The target was an Rrf2 family transcriptional regulator from an Anaerolineales bacterium.

Target sequence: MFQVSRRVDYAVRLMIVLSQMPEGSRQTTRLLAKKTGISKPFLHKIAADLVKADLVNTYAGPTGGLELARRPEEITMRHIVEAIERPIVLDPCTARPEACRELTDQVHSYWETLQDAIVRQLDDTPLTALGEGIF

Starting antibody Fv, numbered sequentially along each chain (H: heavy, L: light, target residues unprefixed): VH: EVKLVESGGGLVKPGGSLKLSCAASGFNFNFYSMSWVRQTPEKRLEWVVSIFSESIKYYLDSVKGRFTVSRDNARNILYLQMTSLRSEDTAMYFCARLNLRQTEKSYGLDVWGAGTSVTVSS VL: DVLMTQTPLSLPVSLGDQASISCRSSQTLLNKRGSTYLDWFLQKPGQSPKLLIYKVSNRASGVPDRFSGSGSGTDFTLKISRVEAEDLGVYYCFQSTNPPYTFGGGTKLEIK

Folding the sequences together gives this model.
């Protein structure tokens, strides 16, 4: 239930590897798959989500590949998580209000507070904080 | 047309407070980091703060703890809340876009407002 | 903190002259990813600063090709091949490689 999905974990790995490459160098999905241990088809799917979220640029042709779309200091864990998954929502009544029965304001407040804490932690963590010394 | 318009400057006594605003238009405000840069009476430019996300903010050491940057992405407004103002905070305050994107033909502090004047004196 | 030193502080020229402005940093501006975030701005009288050159040598949109930037490490130069009246004002270098980000003290380009 409260577990990072495999797609999010792989997206974080991909983003860390890209953050360690020289700026302006474009990395092929083949080489990135080798460096990250992600299958090439799965890496293509993850990269497509990251491109849609404006976190990665893709280039066609023999000098093509992937690069970060922004400086690593500007990219947060929240950006990566939400590029792969829906925005974080903990309260069932917020996610599906039509199926919700009346709950106390205290229960809704608890879920909102926990959600805010998780979102803040993710938004507080720039990609540069994870890239140092890991890959 | 890309435009930044500052407001909220004025004359204030030492120890006082001001809140500066910067209205942005002509670009997708959410996609860009933003900065405040000030110019002293001696014409020195000082970077004051950049905001990269709701939580990631970097301040000039001399203003840390006294100034708070924030943004309202729904209204396209950048704010600078200044407290415990000192005479050395007297400056023209510029709002600037911090463009860190790789694919544009521009980079860094690439769009500036006209500035709003802050004077701190007894 | 990275100290940015510009020379000269004032540069008197005749129109049509070549002009050269130096900026030196107290630390290398080359980052671990091989990039150097050294920019140049022009501030004309009564105006806000305007971006001229970013990442050492790239001209911003609308900047004439008579402006060129060069340098590496700690030493950087802005050159104007033929000064025009619209080029007069104060030039600032700026680094965003290492927080806190810092400006040079400025160089005033003015008519002899």
């Amino acid at each position: 239930m409260f577990q990072v999905s495999r797609r999010v974990d792989y997206a974080v790995r991909l983003m860390i590897v890209l953050s360690q490459m020289p700026e302006g160098s474009r990395q092929t999905t083949r080489l990135l798959a080798k460096k990250t241990g992600i299958s090439k088809p799965f890496l293509h799917k993850i990269a497509a989500d990251l491109v849609k979220a404006d976190l990665v640029n893709t280039y066609a042709g023999p000098t093509g590949g992937l690069e970060l779309a922004r400086r690593p200091e500007e990219i947060t864990m929240r950006h990566i998580v939400e590029a792969i998954e829906r925005p974080i929502v903990l309260d069932p009544c917020t996610a599906r209000p039509e199926a919700c029965r009346e709950l106390t304001d205290q229960v809704h407040s608890y879920w909102e507070t926990l959600q805010d804490a998780i979102v803040r932690q993710l938004d507080d963590t720039p990609l540069t904080a994870l890239g140092e010394g890991i890959f | 047309e890309v435009k930044l318009v500052e407001s909220g400057g004025g004359l204030v006594k030492p120890g006082g407070s001001l809140k500066l605003s910067c209205a942005a238009s002509g670009f997708n405000f959410n996609f860009y980091s933003m900065s405040w840069v000030r110019q002293t009476p001696e014409k020195r430019l000082e970077w004051v703060v950049s905001i990269f996300s709701e939580s990631i903010k970097y301040y000039l050491d001399s203003v840390k703890g006294r100034f708070t940057v924030s943004r309202d992405n729904a209204r396209n407004i950048l704010y600078l809340q200044m407290t415990s103002l000192r005479s050395e905070d007297t400056a023209m305050y510029f709002c600037a876009r911090l463009n860190l994107r790789q694919t544009e033909k521009s980079y860094g502090l690439d769009v500036w407002g006209a500035g709003t004047s802050v004077t701190v004196s007894s | 903190d990275v100290l940015m030193t510009q020379t000269p502080l004032s540069l008197p020229v005749s129109l049509g002259d070549q002009a050269s402005i130096s900026c030196r940093s107290s630390q290398t501006l080359l980052n671990k990813r091989g990039s150097t975030y050294l920019d140049w701005f022009l501030q004309k009288p009564g105006q806000s600063p305007k971006l001229l050159i970013y990442k050492v040598s790239n001209r911003a949109s609308g900047v004439p090709d008579r402006f060129s930037g060069s340098g590496s490490g700690t030493d950087f130069t802005l050159k104007i091949s033929r000064v025009e009246a619209e080029d007069l004002g104060v030039y600032y270098c700026f680094q965003s490689t290492n927080p806190p980000y810092t400006f040079g003290g400025g160089t005033k380009l003015e008519i002899k």

All structures, gains, losses and ties below were computed, not measured.

## Mutant 1: H:Tyr107Trp

Consider H:Tyr107Trp, which was predicted to worsen binding greatly. In CDR-H3, the tyrosine had hydrogen-bonded to Arg71, and with tryptophan the antibody could not be placed reliably. The larger indole may not have fitted beside the arginine. The starting design remained the incumbent.

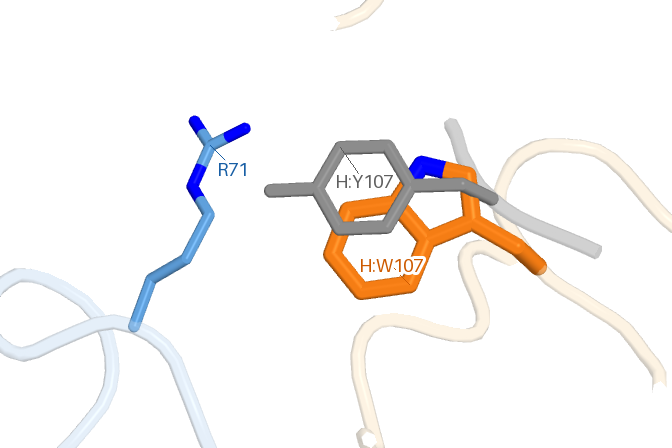
H:Tyr107Trp beside Arg71, with the old side chain gray, the new one orange and the target blue. In every panel, a dashed line is a polar contact in that particular model; the text follows the consensus of the predictions, so the two can differ.

## Mutant 2: L:Tyr101Glu

For the binder carrying L:Tyr101Glu, predicted association was strongly disfavored relative to the incumbent. This CDR-L3 tyrosine had only grazed Arg71, yet the mutant had no dependable pose. So slight a contact did not explain the loss; perhaps the ring supported neighboring loops.

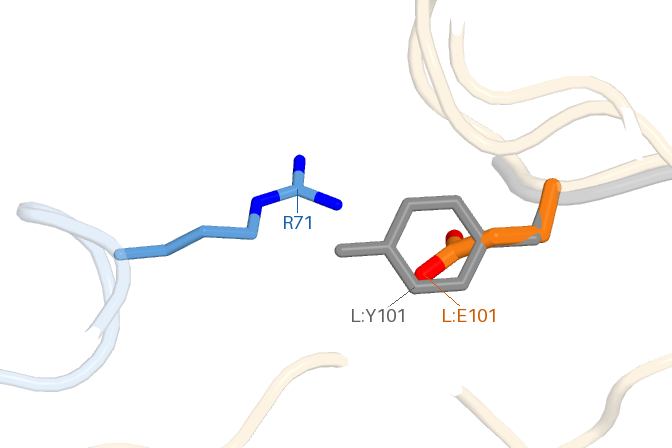
L:Tyr101Glu near Arg71, overlaid on the earlier design's pose.

## Mutant 3: H:Ser53Thr

Introduced into the binder, H:Ser53Thr roughly conserved the computed affinity. The CDR-H2 serine had hydrogen-bonded to the backbone and side chain of Asp123, whereas threonine merely brushed Glu74, Thr76, His79 and Asp123. Those bonds seemed dispensable, but the mutation was not kept.

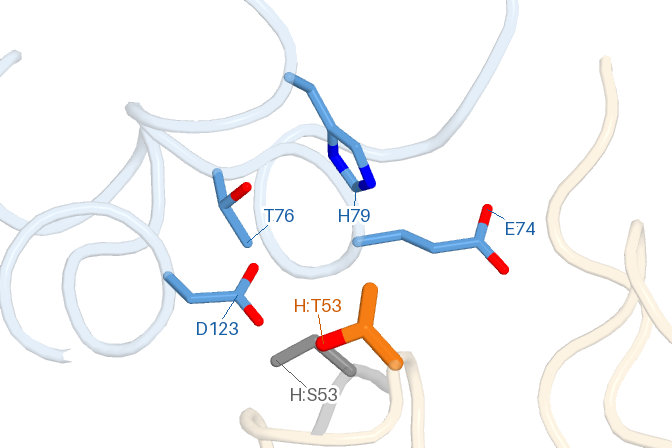
H:Ser53Thr with Glu74, Thr76, His79 and Asp123.

## Mutant 4: L:Arg33Leu

With L:Arg33Leu, predicted binding suffered severely. The CDR-L1 arginine had hydrogen-bonded to the backbones of Ser19 and Met21, paired its main chain with that of Glu23, and rested against Pro22, Glu23 and Pro72. No convincing complex emerged with leucine, plausibly because its shorter side chain cannot donate hydrogen bonds.

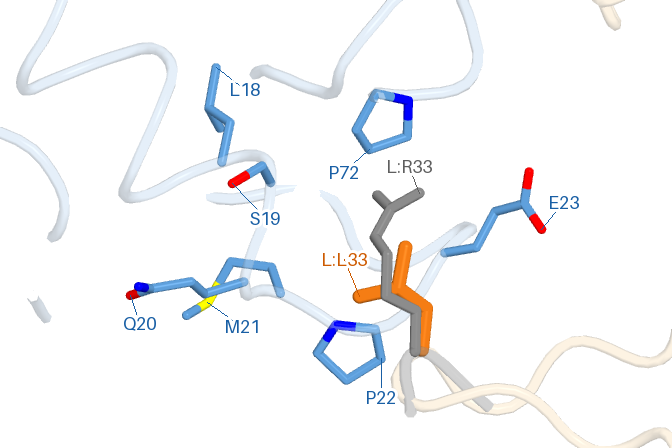
L:Arg33Leu on the earlier pose, near Ser19, Met21, Pro22, Glu23 and Pro72.

## Mutant 5: H:Ser33Asp

Consider H:Ser33Asp, which sharply weakened modelled binding. The CDR-H1 serine had hydrogen-bonded to Glu74 through both backbone and hydroxyl. Aspartate left the docking uncertain, probably because it set one carboxylate against another.

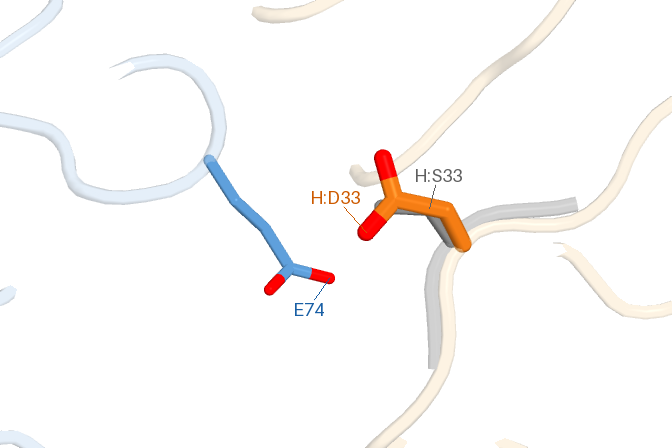
H:Ser33Asp beside Glu74, superimposed on the earlier pose.

## Mutant 6: H:Arg101Thr

For the binder carrying H:Arg101Thr, computed association was far less favorable than for the incumbent. The CDR-H3 arginine had formed a salt bridge with Asp54, despite lying near the positive Arg70. Threonine gave no trustworthy placement, suggesting that the bridge was worth more than any repulsion relieved.

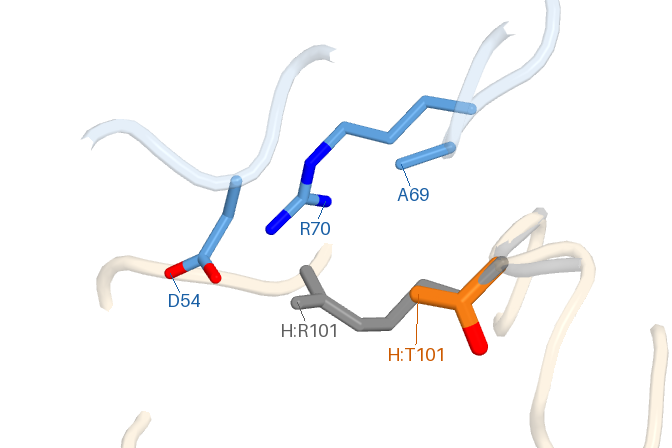
H:Arg101Thr with Asp54, Ala69 and Arg70.

## Mutant 7: H:Phe31Lys

Introduced into CDR-H1, H:Phe31Lys improved the predicted affinity, and this mutant became the incumbent. Phenylalanine had skimmed Asp54 and Glu74; lysine skimmed Asp54 and Arg70, while H:Thr103 stopped packing against Asn57. These light contacts did not account for the gain, although a positive charge near Asp54 may have helped.

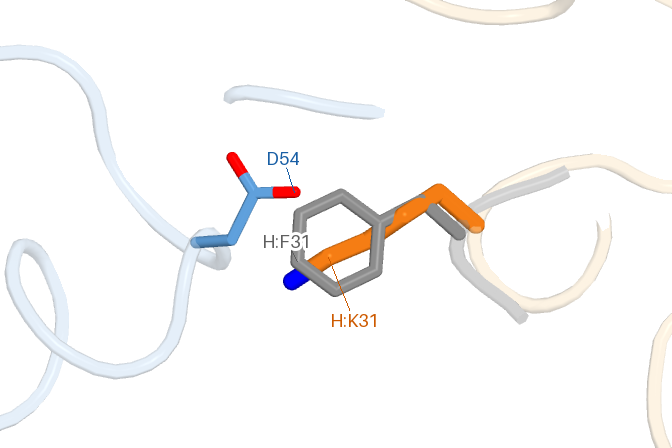
H:Phe31Lys near Asp54.

## Mutant 8: H:Leu100Met

With H:Leu100Met, modelled binding improved, and the mutation was carried forward. Like leucine, methionine at this CDR-H3 position made a main-chain hydrogen bond with Arg71 and lay against Arg71 and Glu74. Elsewhere, the salt bridge from L:Lys32 to Glu132 disappeared. The flexible side chain may have fitted more comfortably, but no new contact showed this.

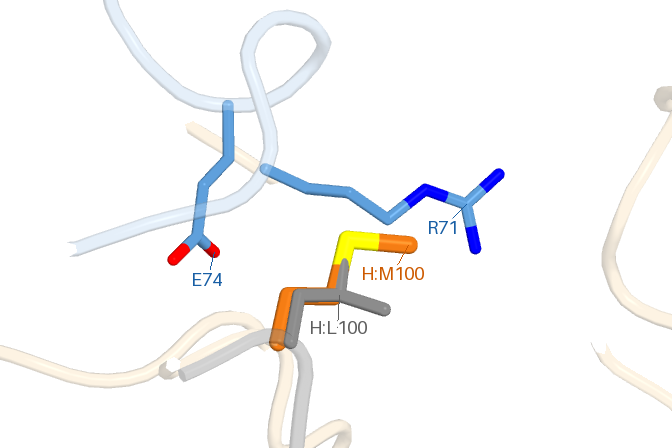
H:Leu100Met with Arg71 and Glu74.

## Mutant 9: L:Tyr37Thr

Consider L:Tyr37Thr, which was expected to bind much less well. The CDR-L1 tyrosine had hydrogen-bonded to Glu23 and packed against Glu23 and Arg71. Threonine scarcely reached Arg71 and was presumably too short to span the pair. A new hydrogen bond from H:Ser55 to Asp124 did not compensate.

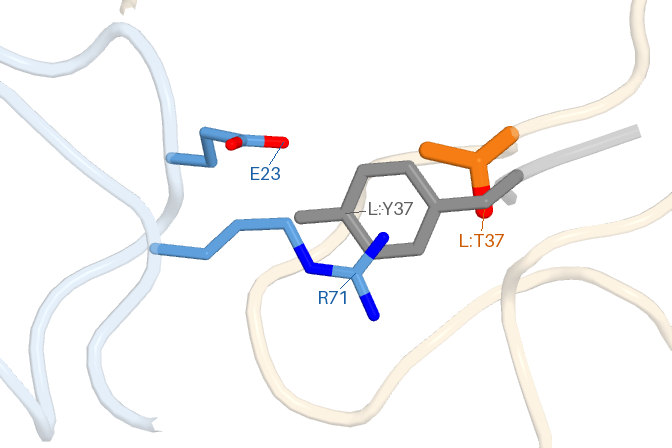
L:Tyr37Thr with Glu23 and Arg71.

## Mutant 10: H:Ser106Pro

For the binder carrying H:Ser106Pro, predicted association was disfavored relative to the incumbent. Neither residue at this CDR-H3 position contacted the target consistently, but H:Ser53, H:Glu54 and H:Ser55 lost hydrogen bonds to Asp123. Proline restricts the backbone and may have shifted how the antibody sat.

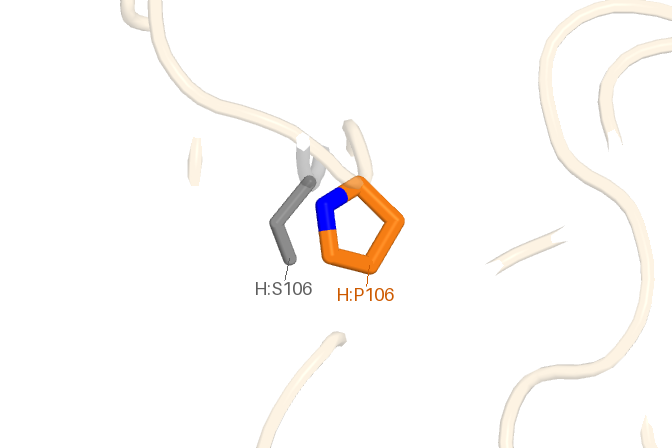
H:Ser106Pro, with no target residue near enough to draw.

## Mutant 11: H:Met100Trp

Introduced into the binder, H:Met100Trp left the computed affinity about level, so methionine stayed. Tryptophan preserved the main-chain bond to Arg71 and the packing against Arg71 and Glu74. H:Arg101 gained packing with Arg70, and Arg71 gained a hydrogen bond with L:Ser96 while losing its bond with H:Tyr107. The site apparently tolerated bulk through offsetting adjustments.

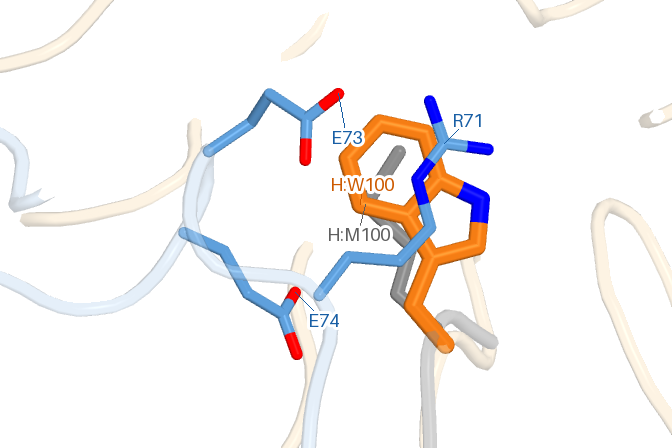
H:Met100Trp with Arg71, Glu73 and Glu74.

## Mutant 12: L:Ser96Trp

As for L:Ser96Trp, predicted binding suffered greatly. This CDR-L3 serine had hydrogen-bonded to Arg71 through its backbone, and the mutant could not be docked with confidence. Because tryptophan offers the same backbone groups, crowding by its ring was the likelier cause.

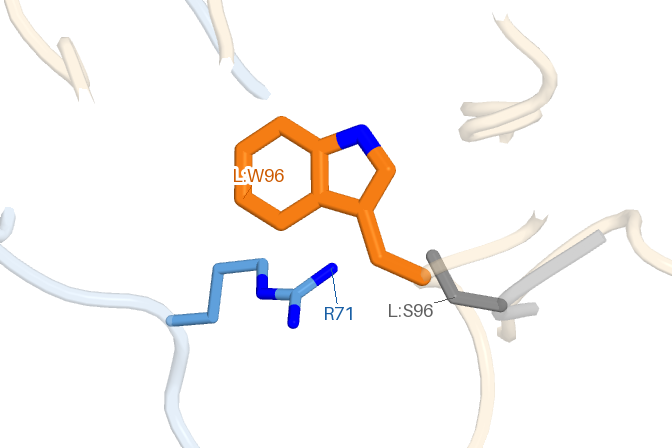
L:Ser96Trp beside Arg71.

## Mutant 13: L:Ser35Glu

Consider L:Ser35Glu, which made computed binding far worse. The CDR-L1 serine had touched and hydrogen-bonded to Glu23. Glutamate still lay against it but replaced the bond with a like-charge pairing, the probable source of the penalty. The returning salt bridge from L:Lys32 to Glu132 did not rescue it.

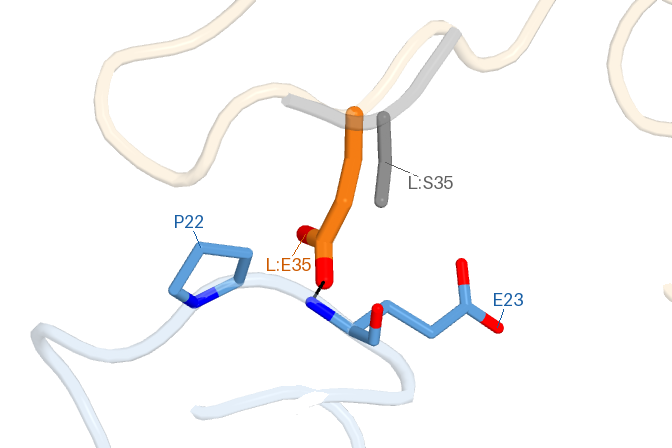
L:Ser35Glu with Pro22 and Glu23.

## Mutant 14: H:Lys31Tyr/H:Gln102Asp

For the binder carrying H:Lys31Tyr/H:Gln102Asp, modelled association was less favorable than for the incumbent. By then H:Lys31 had formed a salt bridge with Asp54, whereas tyrosine only brushed Asp54 and Arg70. In CDR-H3, H:Gln102 had hydrogen-bonded to Glu23, paired backbones with Ala69 and packed against Glu23, Ala69 and Arg70. Aspartate held no lasting contact, perhaps repelled by Glu23, and H:Tyr107 lost its bond to Arg71. Either mutation could have caused the decline.

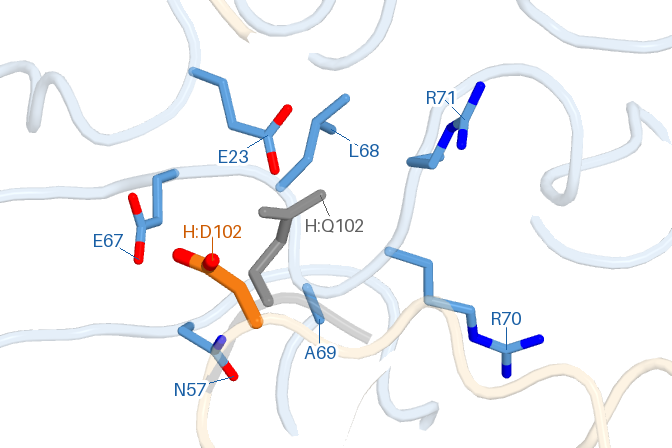
H:Gln102Asp amid target residues including Glu23, Ala69, Arg70 and Arg71.

## Mutant 15: L:Tyr37Leu

Introduced into the binder, L:Tyr37Leu compromised the predicted affinity. Leucine lost tyrosine's hydrogen bond and packing with Glu23 and only grazed Arg71. H:Ser53 and H:Glu54 also lost bonds to Asp123, although H:Ser55 gained one to its backbone. The setback was milder than with threonine, suggesting that hydrophobic bulk replaced only part of what the ring and hydroxyl supplied.

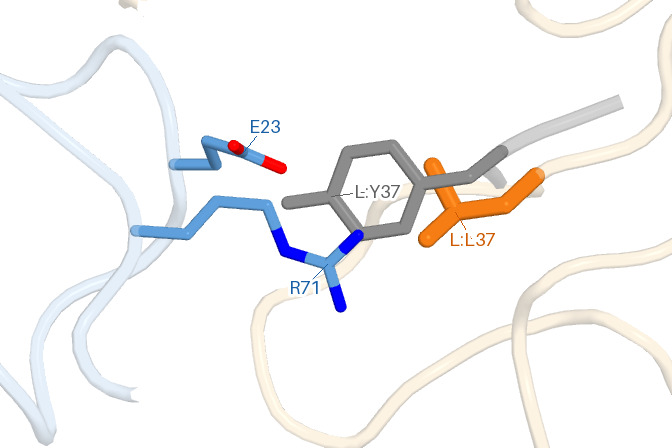
L:Tyr37Leu with Glu23 and Arg71.

## Mutant 16: H:Ile56Phe/H:Gln102Leu

With H:Ile56Phe/H:Gln102Leu, computed binding improved, and both mutations entered the incumbent. In CDR-H2, phenylalanine rested on Asp124 and Pro126 as isoleucine had. Leucine gave up glutamine's hydrogen bond to Glu23, but kept its packing and its backbone bond to Ala69 and also reached Leu68 and Arg71.

Nearby, H:Thr103 gained a hydrogen bond to Asn57 and L:Arg33 a salt bridge to Glu23, while L:Tyr37 stopped packing against Glu23. The carboxylates of H:Glu54 and Asp123 no longer lay close. Broader nonpolar contact may have helped, but neither mutation was tested alone.

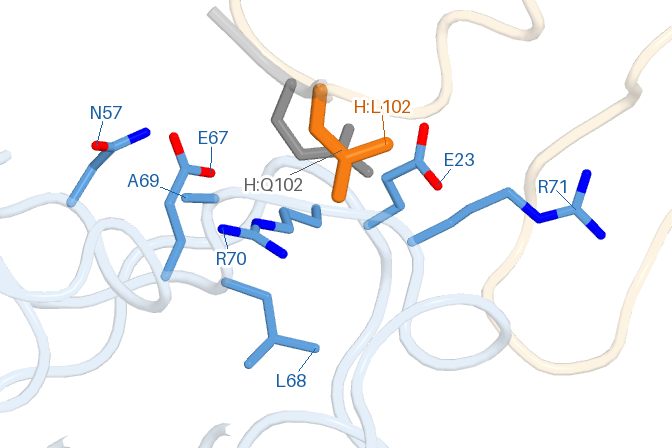
H:Gln102Leu amid target residues including Glu23, Leu68, Ala69, Arg70 and Arg71.

## Mutant 17: H:Ser53Asp

Consider H:Ser53Asp, which was predicted to leave binding about the same and was not kept. Serine's bonds to Asp123 gave way to hydrogen bonding and packing with His79. H:Phe52 gained contact with Arg70 and His79, and H:Ser55 bonded to Thr76. Against that, H:Glu54 lost its salt bridge to Arg78, and both it and H:Ser55 lost backbone bonds to Asp123. CDR-H2 seemed to have traded one arrangement for a comparable one.

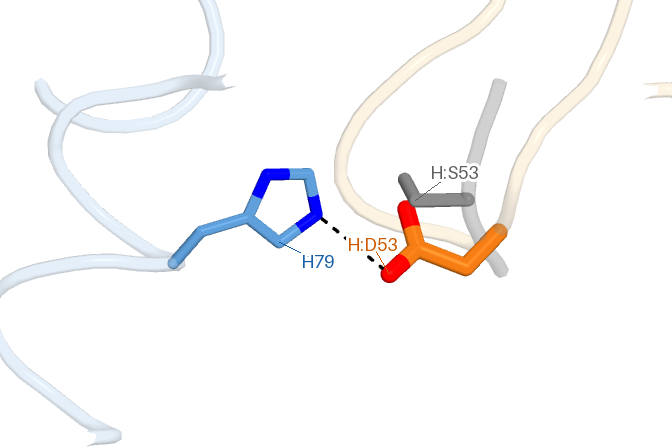
H:Ser53Asp beside His79, with the old binder overlaid on the new pose.

## The resulting design

The best design was mutant 16, carrying H:Phe31Lys/H:Ile56Phe/H:Leu100Met/H:Gln102Leu. Its predicted binding was far better than the starting design's, and its interface was modelled with confidence.

Final sequence: VH: EVKLVESGGGLVKPGGSLKLSCAASGFNFNKYSMSWVRQTPEKRLEWVVSIFSESFKYYLDSVKGRFTVSRDNARNILYLQMTSLRSEDTAMYFCARLNMRLTEKSYGLDVWGAGTSVTVSS VL: DVLMTQTPLSLPVSLGDQASISCRSSQTLLNKRGSTYLDWFLQKPGQSPKLLIYKVSNRASGVPDRFSGSGSGTDFTLKISRVEAEDLGVYYCFQSTNPPYTFGGGTKLEIK

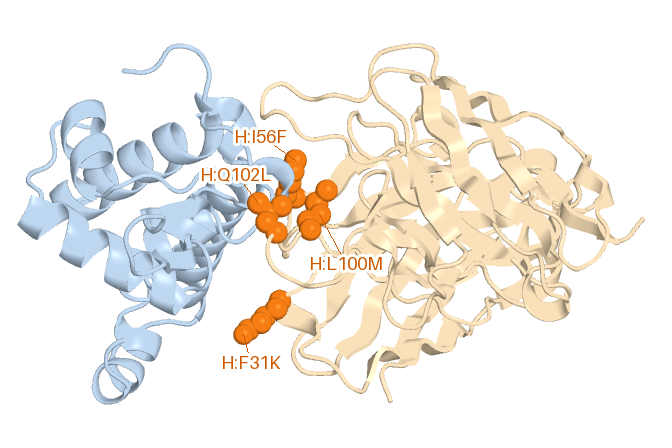
The final complex, with the target pale blue, the binder pale orange and the mutated side chains as orange spheres.

## What the predictions favored

The predictions favored a binder that surrounded Glu23 and the stretch from Ala69 to Glu74. Around Glu23, they preferred the long, positive L:Arg33, the small hydroxyl of L:Ser35 and the aromatic reach of L:Tyr37. Around Arg71, they preferred tyrosines at H:107 and L:101 and a small residue at L:96. Glu74 was suited by the neutral donor H:Ser33, and Asp54 by positive charge at H:101 and possibly H:31.

Positions H:100 and H:102 combined backbone hydrogen bonds with nonpolar packing. Methionine or tryptophan served best at H:100, while leucine at H:102 was favored together with phenylalanine at H:56. H:53 accepted serine, threonine or aspartate.

The models argued against acids facing Glu23 or Glu74, shorter side chains at L:33, L:37 or H:101, tryptophan at H:107 or L:96, glutamate at L:101 and proline at H:106.